# Antibody variants against YedF

The target is YedF, a sulfurtransferase-like selenium metabolism protein from Planctomycetota. The antibody's modelled site is a largely helical surface, where nonpolar side chains lie beside glutamates and arginines, bordered by loops.

Target sequence: MARSCVESLGNKKRAAYTPDMSTLIVIKRTQLGEGDPALGQKVLGTFLRKAIAIDELTTIAFFNSGVQLTTAESPVLAELTMLEERGVDILPCGTCAEHYGITPAVGKISNMDDIIMEMNRATKIIDL

Starting antibody Fv: VH: EVTLKESGPALVKPTQTLTLTCTFSGFDFSTTVVRIGWIRQPPGKALEWLANIGYNFVKMYNPSLKNRLTISKDTSKNQVVLTMTNMDPVDTATYYCARLSISEETVWGQGTMVTVSS VL: DIQMTQSPSSLSASVGDRVTITCLASEDIYEFLAWYQQKPGKAPKLLIYAADDLASGVPSRFSGSGSGTDYTLTISSLQPEDFATYYCQQFNPSLITFGGGTKVEIK

This is the structural model for those sequences.
């Protein structure tokens, strides 16, 4: 469903009545699923290019090696940039980013407490 | 209504540093998820991207010019600034700033002509 | 680095002609491609973004198509105001690349 003018993600309307629908995607590695890394990376890219069609997508959280997808060298940098422009919050875990020594080129460093709050708010979680 | 306007010197001598300012309006760069960038065009030649800076302060530079470029922003003044060192006559071009978007409409300034000569 | 090869570099056409301009990327760019029109002394004007999405206010005679490495701008019936130079552009936030341009001239 096309988003309403009241629910524009760039507008951030949080009136006393707010729809409870939200979808969170969790990404924990640099590819979709286990198996051939080249295939997994290609399929992840295709998923992200299509992800704007997911109803009420609000947030993508990244853990472990998945935080590397948010860097300037990421093969999905354009896809994540597009999603962020459309109002999707891109949240790499700070502990994981520190471990891998990365600085995100898209999104904003987050933490486990905030990501758990997003998990609690989500009405649907898509774990990749 | 989004607008961008470039300002800076029209004439620069070789070896000098060029400083260009992009003044924008019609959006709040601190809260709008966009990037502002600089593109140049030598007379009669193709467009060349120089640099961009995101709402999140992330800076990206054309690798072939990276050692000569610095981009920064001052959101309180609605400005993005590009500095380019060691100017040469081959850098003579029209310089544009633009609000860049991958999924929506990119908005361009009118451009400012910079001539580099003795 | 992603190179964009645009062809032809110039063409001559008459009002009413169907005009096709192509852009080849050195690797898959996943439809992250825009087309611009530029008239002398003016800033580029966006025509098409995301390979095939028409920008606001752009006439429907302009269309974009393509995928992978091969992309096309089509003008279905050329109008007097369409004589200009056209550029393709691939967009990756860390590297933006333009094609060399196609000058469309009146025959």
């Amino acid at each position: 469903m096309a988003r309403s003018c009241v629910e524009s993600l760039g507008n951030k309307k949080r009136a006393a009545y707010t729809p409870d629908m939200s979808t969170l995607i969790v990404i924990k590695r640099t590819q979709l699923g286990e198996g051939d890394p080249a295939l997994g990376q290609k399929v992840l890219g295709t998923f992200l290019r299509k992800a704007i069609a997911i109803d009420e997508l609000t947030t993508i959280a990244f853990f472990n090696s998945g935080v590397q997808l948010t860097t300037a060298e990421s093969p999905v940098l354009a896809e994540l940039t597009m999603l962020e422009e459309r109002g999707v919050d891109i949240l790499p875990c700070g502990t994981c980013a520190e471990h891998y020594g990365i600085t995100p080129a898209v999104g904003k460093i987050s933490n486990m407490d905030d990501i758990i709050m997003e998990m609690n708010r989500a009405t649907k979680i898509i774990d990749l | 209504e989004v607008t961008l306007k470039e300002s800076g010197p029209a004439l620069v001598k070789p070896t000098q540093t060029l400083t260009l300012t992009c003044t924008f309006s019609g959006f709040d760069f601190s809260t709008t998820v966009v990037r502002i960038g600089w593109i140049r065009q030598p007379p009669g030649k193709a467009l060349e991207w120089l640099a961009n800076i995101g709402y999140n302060f992330v800076k990206m530079y054309n690798p072939s010019l990276k050692n000569r470029l610095t981009i920064s922003k001052d959101t309180s003044k609605n400005q993005v600034v590009l500095t380019m060192t060691n100017m040469d006559p081959v850098d003579t071009a029209t310089y544009y700033c633009a609000r860049l978007s991958i999924s929506e409409e990119t908005v361009w300034g009118q451009g400012t002509m910079v001539t580099v000569s003795s | 680095d992603i190179q964009m090869t645009q062809s032809p570099s110039s063409l001559s056409a008459s009002v009413g002609d169907r005009v096709t301009i192509t852009c080849l990327a050195s690797e898959d760019i996943y439809e992250f491609l825009a087309w611009y029109q530029q008239k002398p002394g003016k800033a580029p004007k966006l025509l098409i973004y995301a390979a095939d999405d028409l920008a606001s206010g752009v006439p429907s005679r302009f269309s974009g198509s393509g995928s992978g490495t091969d992309y096309t701008l089509t003008i279905s019936s050329l109008q007097p105001e369409d004589f200009a130079t056209y550029y393709c552009q691939q967009f990756n936030p860390s590297l933006i690349t333009f094609g060399g341009g196609t000058k469309v001239e009146i025959k």

Heavy- and light-chain residues carry the prefixes H: and L:, and target residues have none. Numbering is sequential along each chain rather than following an antibody scheme. Each design is compared with the parent, the best design so far. All structures and outcomes here are computed predictions, and none has been checked by experiment.

## Design 1: H:Y55D + H:S101T + L:F91L

In the starting antibody, H:Y55 of CDR-H2 hydrogen-bonds to E84 and lies against E84 and K108. H:S101 of CDR-H3 hydrogen-bonds to E85, and L:F91 of CDR-L3 grazes A78.

The combination is computed to be strongly unfavorable, so the parent stays. No reliable complex emerges. An aspartate beside E84 could cause charge repulsion, but the other edits may share the blame.

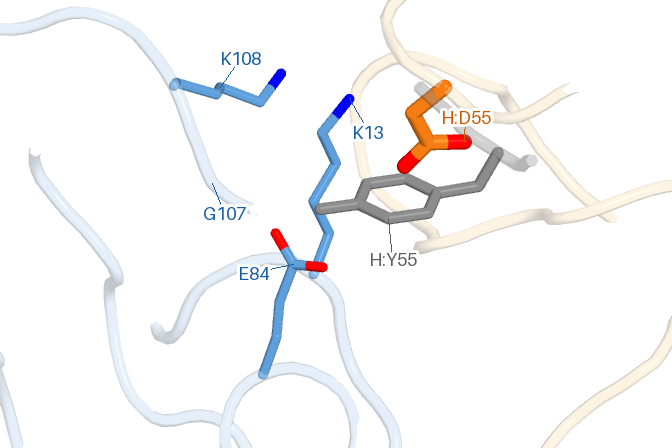
H:Y55D near E84, G107 and K108, with the old side chain gray, the new one orange and target residues blue. In every panel, a dashed line is a polar contact in that particular model; only those that persist from model to model count as bonds in the text.

## Design 2: L:F32V

L:F32 of CDR-L1 rests against R49, A78, E79 and M82.

Valine comes out far behind in the prediction and is dropped. The antibody can no longer be placed with confidence. A short, branched side chain probably cannot cover the surface that the flat ring spans, even though both are hydrophobic.

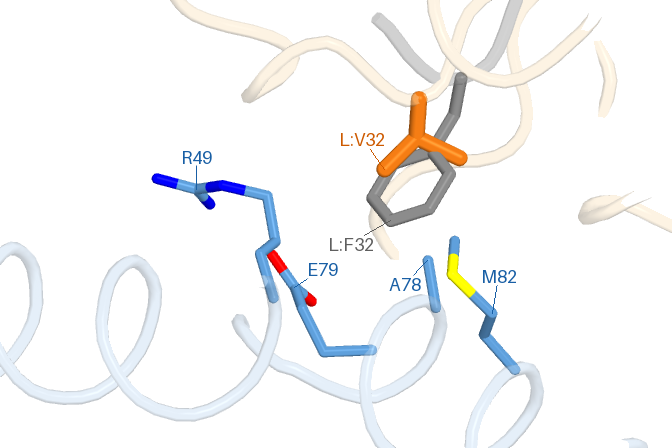
L:F32V with R49, A78, E79 and M82.

## Design 3: H:V33A + H:S103M

H:V33 of CDR-H1 leans on E84, while H:S103 of CDR-H3 hydrogen-bonds to E85 through both backbone and side chain.

The calculation finds little difference, and the parent is retained. Alanine still reaches E84. Methionine keeps the backbone bond and trades the hydroxyl's bond for contact with M82. Elsewhere, H:R35 bonds to the A105 backbone and H:M60 meets A72, but H:I102 loses its packing against M82 and E85. These gains and losses may cancel.

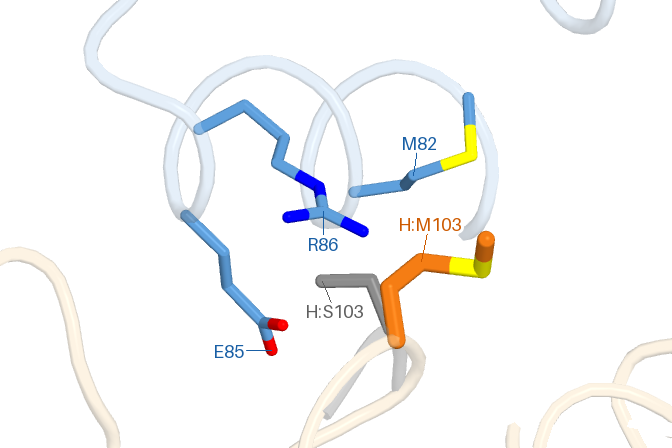
H:S103M with M82, E85 and R86.

## Design 4: L:F32L + L:N92V

The ring of L:F32 covers R49, A78, E79 and M82, whereas L:N92 of CDR-L3 only brushes L77 and A78.

The pair is strongly disfavored by the calculation and is discarded, with no dependable binding geometry. Together with the valine result, this suggests that aliphatic side chains replace the ring poorly, although L:N92V may also contribute.

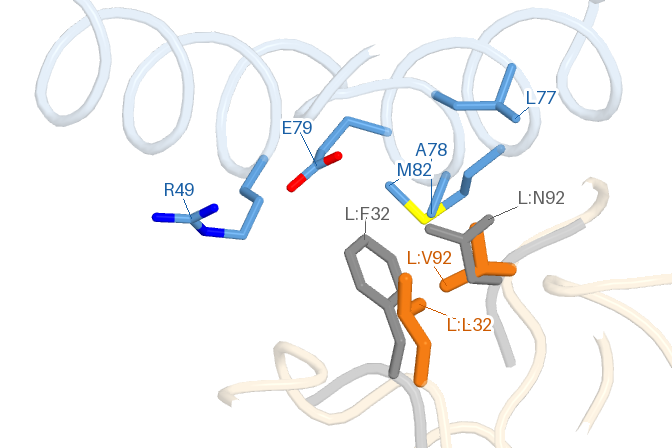
L:F32L + L:N92V with R49, L77, A78, E79 and M82.

## Design 5: H:G54N

H:G54 of CDR-H2 has no consistent contact with the target.

Asparagine is computed to be favorable, and this design becomes the parent. The new side chain just reaches A105, H:M60 settles against A72, and H:S103 loses its hydrogen bonds to E85. These contacts do not clearly explain the gain. Replacing a flexible glycine may steady the loop.

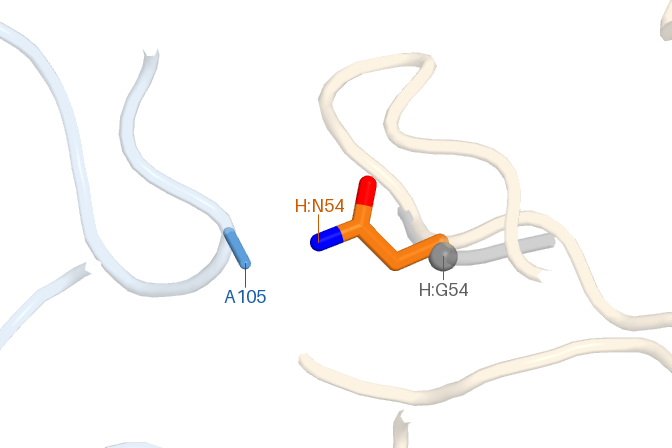
H:G54N with A105.

## Design 6: H:S103T

In the new parent, H:S103 makes only glancing contact with E85.

Threonine comes out about level in the prediction and is not kept. It hydrogen-bonds to E85 through backbone and side chain and nestles against M82 and R86, while H:N56 meets K108. Added contacts need not improve a design, perhaps because polar groups must give up water to form them.

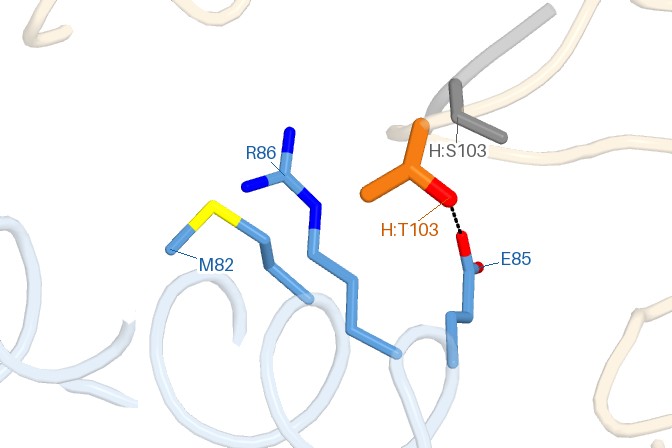
H:S103T with M82, E85 and R86.

## Design 7: H:V33E + L:F32Y

H:V33 now lies against both E84 and E85, and L:F32 still covers R49, A78, E79 and M82.

This design comes out far behind in the prediction, leaving the parent unchanged. Tyrosine preserves the ring's contacts, and H:S103 regains its bonds to E85, but the new glutamate presses a negative charge against E84. Repulsion is the likeliest cause, though a cost from the tyrosine hydroxyl cannot be excluded.

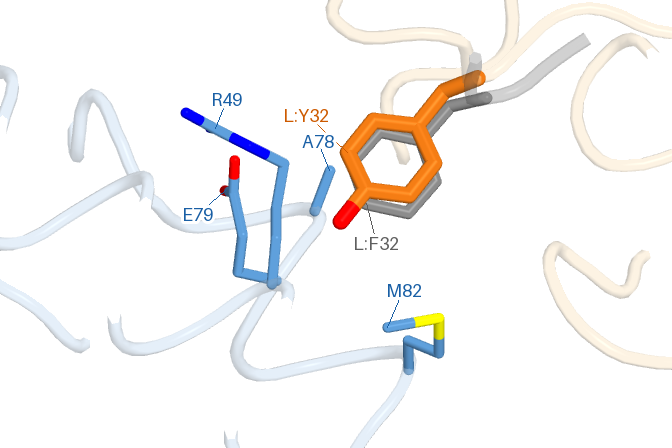
L:F32Y with R49, A78, E79 and M82.

## Design 8: H:F57N + H:M60F

Both positions belong to CDR-H2. H:F57 makes no lasting target contact, and H:M60 sits against A72 and A105.

The pair is favored by the calculation and joins H:G54N in the parent. H:N57 also stays clear of the target, while H:F60 keeps the contact with A72 but not A105. A rigid ring may suit the small nonpolar A72, or a polar residue may suit a position outside the interface. Neither edit can be credited alone.

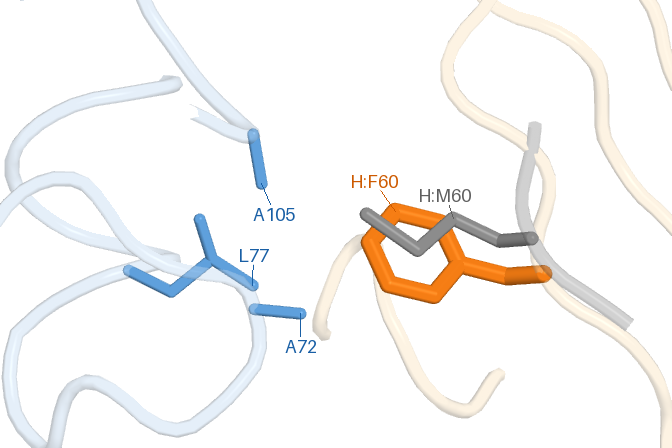
H:M60F with A72, L77 and A105.

## Design 9: H:D28S + H:T32R + L:D53T

H:D28 and H:T32 lie in CDR-H1, and L:D53 in CDR-L2. None consistently touches the target.

The design comes out ahead in the prediction, and all three edits carry forward. The new residues form no steady target contacts either, and a salt bridge from H:R35 to E85 is lost, so contacts do not account for the result. Each edit makes the antibody's net charge more positive, which may suit a site containing E79, E84 and E85.

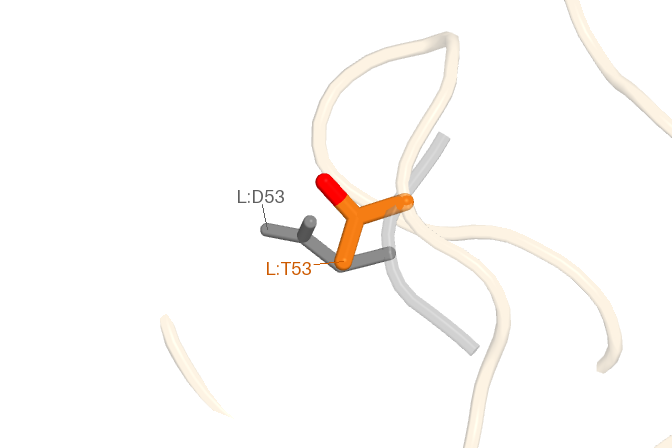
L:D53T, with no target residue near enough to be drawn.

## Design 10: L:S94I

L:S94 of CDR-L3 skims A72 and L77.

Isoleucine is computed to be unfavorable, so serine stays. The larger side chain rests against A72, and the salt bridge from H:R35 to E85 returns, neither of which explains the setback. A bulky, branched residue might strain the loop beside L:P93.

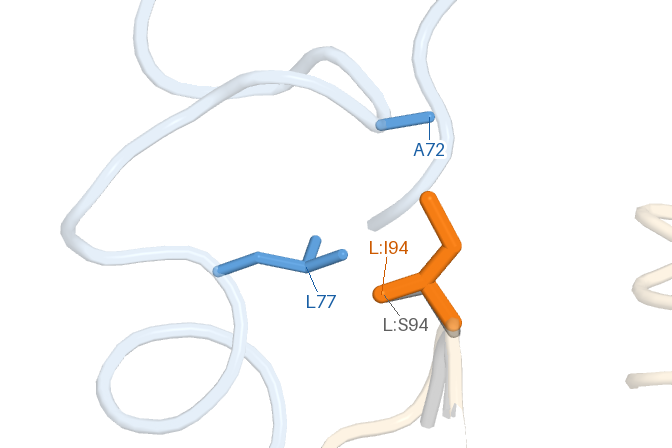
L:S94I with A72 and L77.

## Design 11: H:N56L + H:L100R + H:I102K

H:N56 of CDR-H2 hydrogen-bonds to the G107 backbone. In CDR-H3, H:L100 grazes E85, while H:I102 fits against A78, T81 and M82 and bonds to E85 through its backbone.

These edits are strongly disfavored by the calculation and are dropped. The antibody shifts on the target. H:L56 meets P104, A105 and V106, and salt bridges link H:R100 to E85 and H:R35 to E84 and E85. However, H:K102 only brushes E85 and R86, and H:S101 loses its bond to E85. The lost isoleucine packing plausibly outweighs the new charge pairs, though no edit is isolated here.

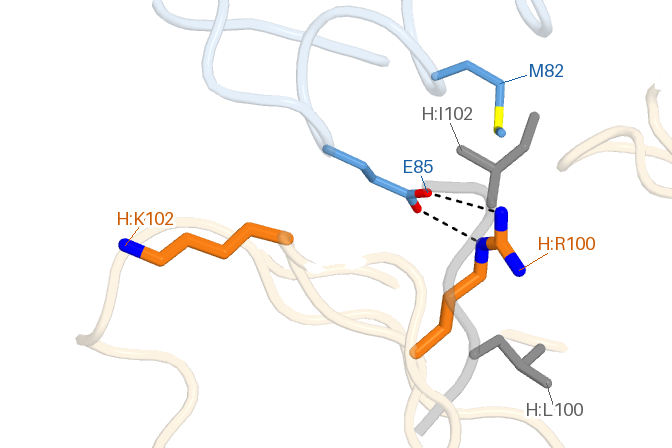
H:I102K + H:L100R with M82 and E85, the old binder laid onto the new pose.

## Design 12: H:R35E + H:S101G + H:S103F

H:R35 of CDR-H1 lightly touches A105. Both serines hydrogen-bond to E85 in this parent, and H:S103 also lies against R86.

The combination is computed to be strongly unfavorable and is set aside. It yields no trustworthy arrangement of the complex. Removing both hydroxyls while reversing a positive charge near the glutamates probably spoils the polar fit, but the individual effects are unknown.

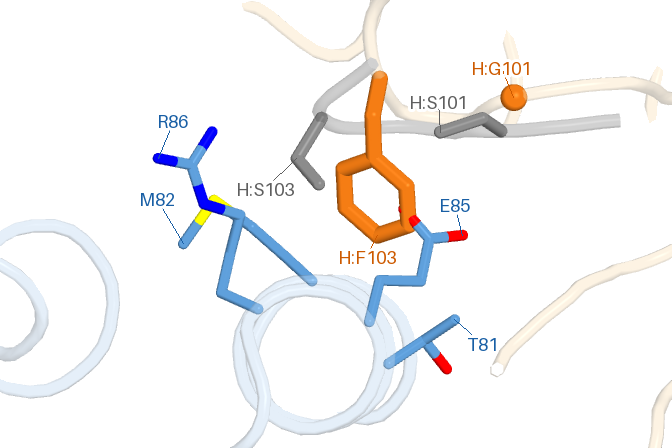
H:S103F + H:S101G with T81, M82, E85 and R86, the variant laid onto the parent's pose.

## Design 13: H:Y55N

H:Y55 rests against E84 and hydrogen-bonds to it.

The edit is computed to be roughly neutral, and tyrosine stays. Asparagine has no steady target contact, but H:N54 and H:N56 gain bonds to the backbones of A105 and P104, respectively, and H:F60 reaches L77. The neighbors seem to compensate. Design 1 may therefore have suffered more from its added charge or other edits than from losing tyrosine, although its parent differs.

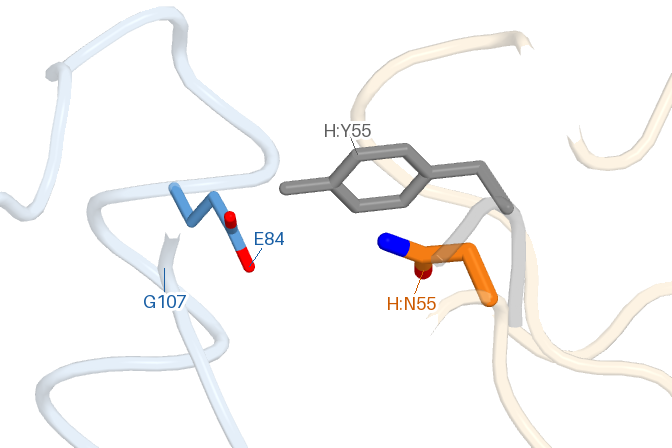
H:Y55N with E84 and G107.

## Design 14: H:V33Y + H:E104A

H:V33 leans on E84, and H:E104 of CDR-H3 has marginal contact with E85.

The calculation shows no clear preference, so the parent stands. Tyrosine keeps the E84 contact, extends to G87 and hydrogen-bonds to D89, while alanine still only grazes E85. There appears to be room for a ring at H:V33, with no net benefit in this pairing.

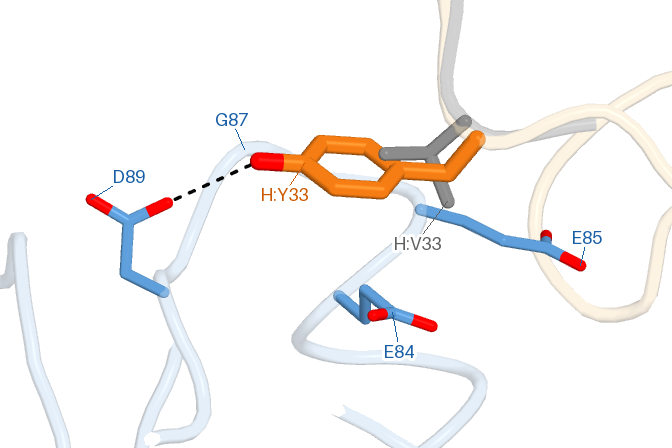
H:V33Y with E84, E85, G87 and D89.

## The best design

Design 9 is the overall best and comes out far ahead of the start in the prediction, with a confidently modelled interface. It carries H:D28S + H:T32R + H:G54N + H:F57N + H:M60F + L:D53T.

Final sequence: VH: EVTLKESGPALVKPTQTLTLTCTFSGFSFSTRVVRIGWIRQPPGKALEWLANINYNNVKFYNPSLKNRLTISKDTSKNQVVLTMTNMDPVDTATYYCARLSISEETVWGQGTMVTVSS VL: DIQMTQSPSSLSASVGDRVTITCLASEDIYEFLAWYQQKPGKAPKLLIYAADTLASGVPSRFSGSGSGTDYTLTISSLQPEDFATYYCQQFNPSLITFGGGTKVEIK

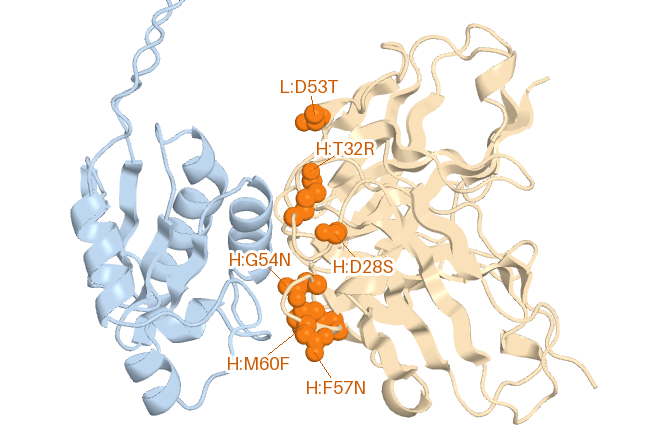
The final complex, with the target pale blue, the binder pale orange and side chains that differ from the start as orange spheres.

## What this target wants from a binder

The predictions favor nonpolar coverage of the helical surface: an aromatic ring at L:F32 against R49, A78 and E79, a branched hydrophobic residue at H:I102 against A78, T81 and M82, and L:P93 beside L77. L:F32 has the most direct support, and L:Y30 adds further contact with R49. Alongside this patch, the H:S101 hydroxyl and the CDR-H3 backbone hydrogen-bond to E85.

Toward the target's loops, the predictions favor H:N54 over glycine and H:F60 paired with H:N57, while H:V58 meets A105 and H:N56 bonds to G107. They also favor a more positive periphery. H:V33, H:Y55 and H:S103 each tolerate some substitutions without clear gain.

The calculations argue against smaller aliphatic residues at L:F32 and isoleucine at L:S94. Combined edits also suggest avoiding acidic residues near E84 and E85, and a charge in place of H:I102. Extra hydrogen bonds or salt bridges alone do not ensure stronger predicted binding.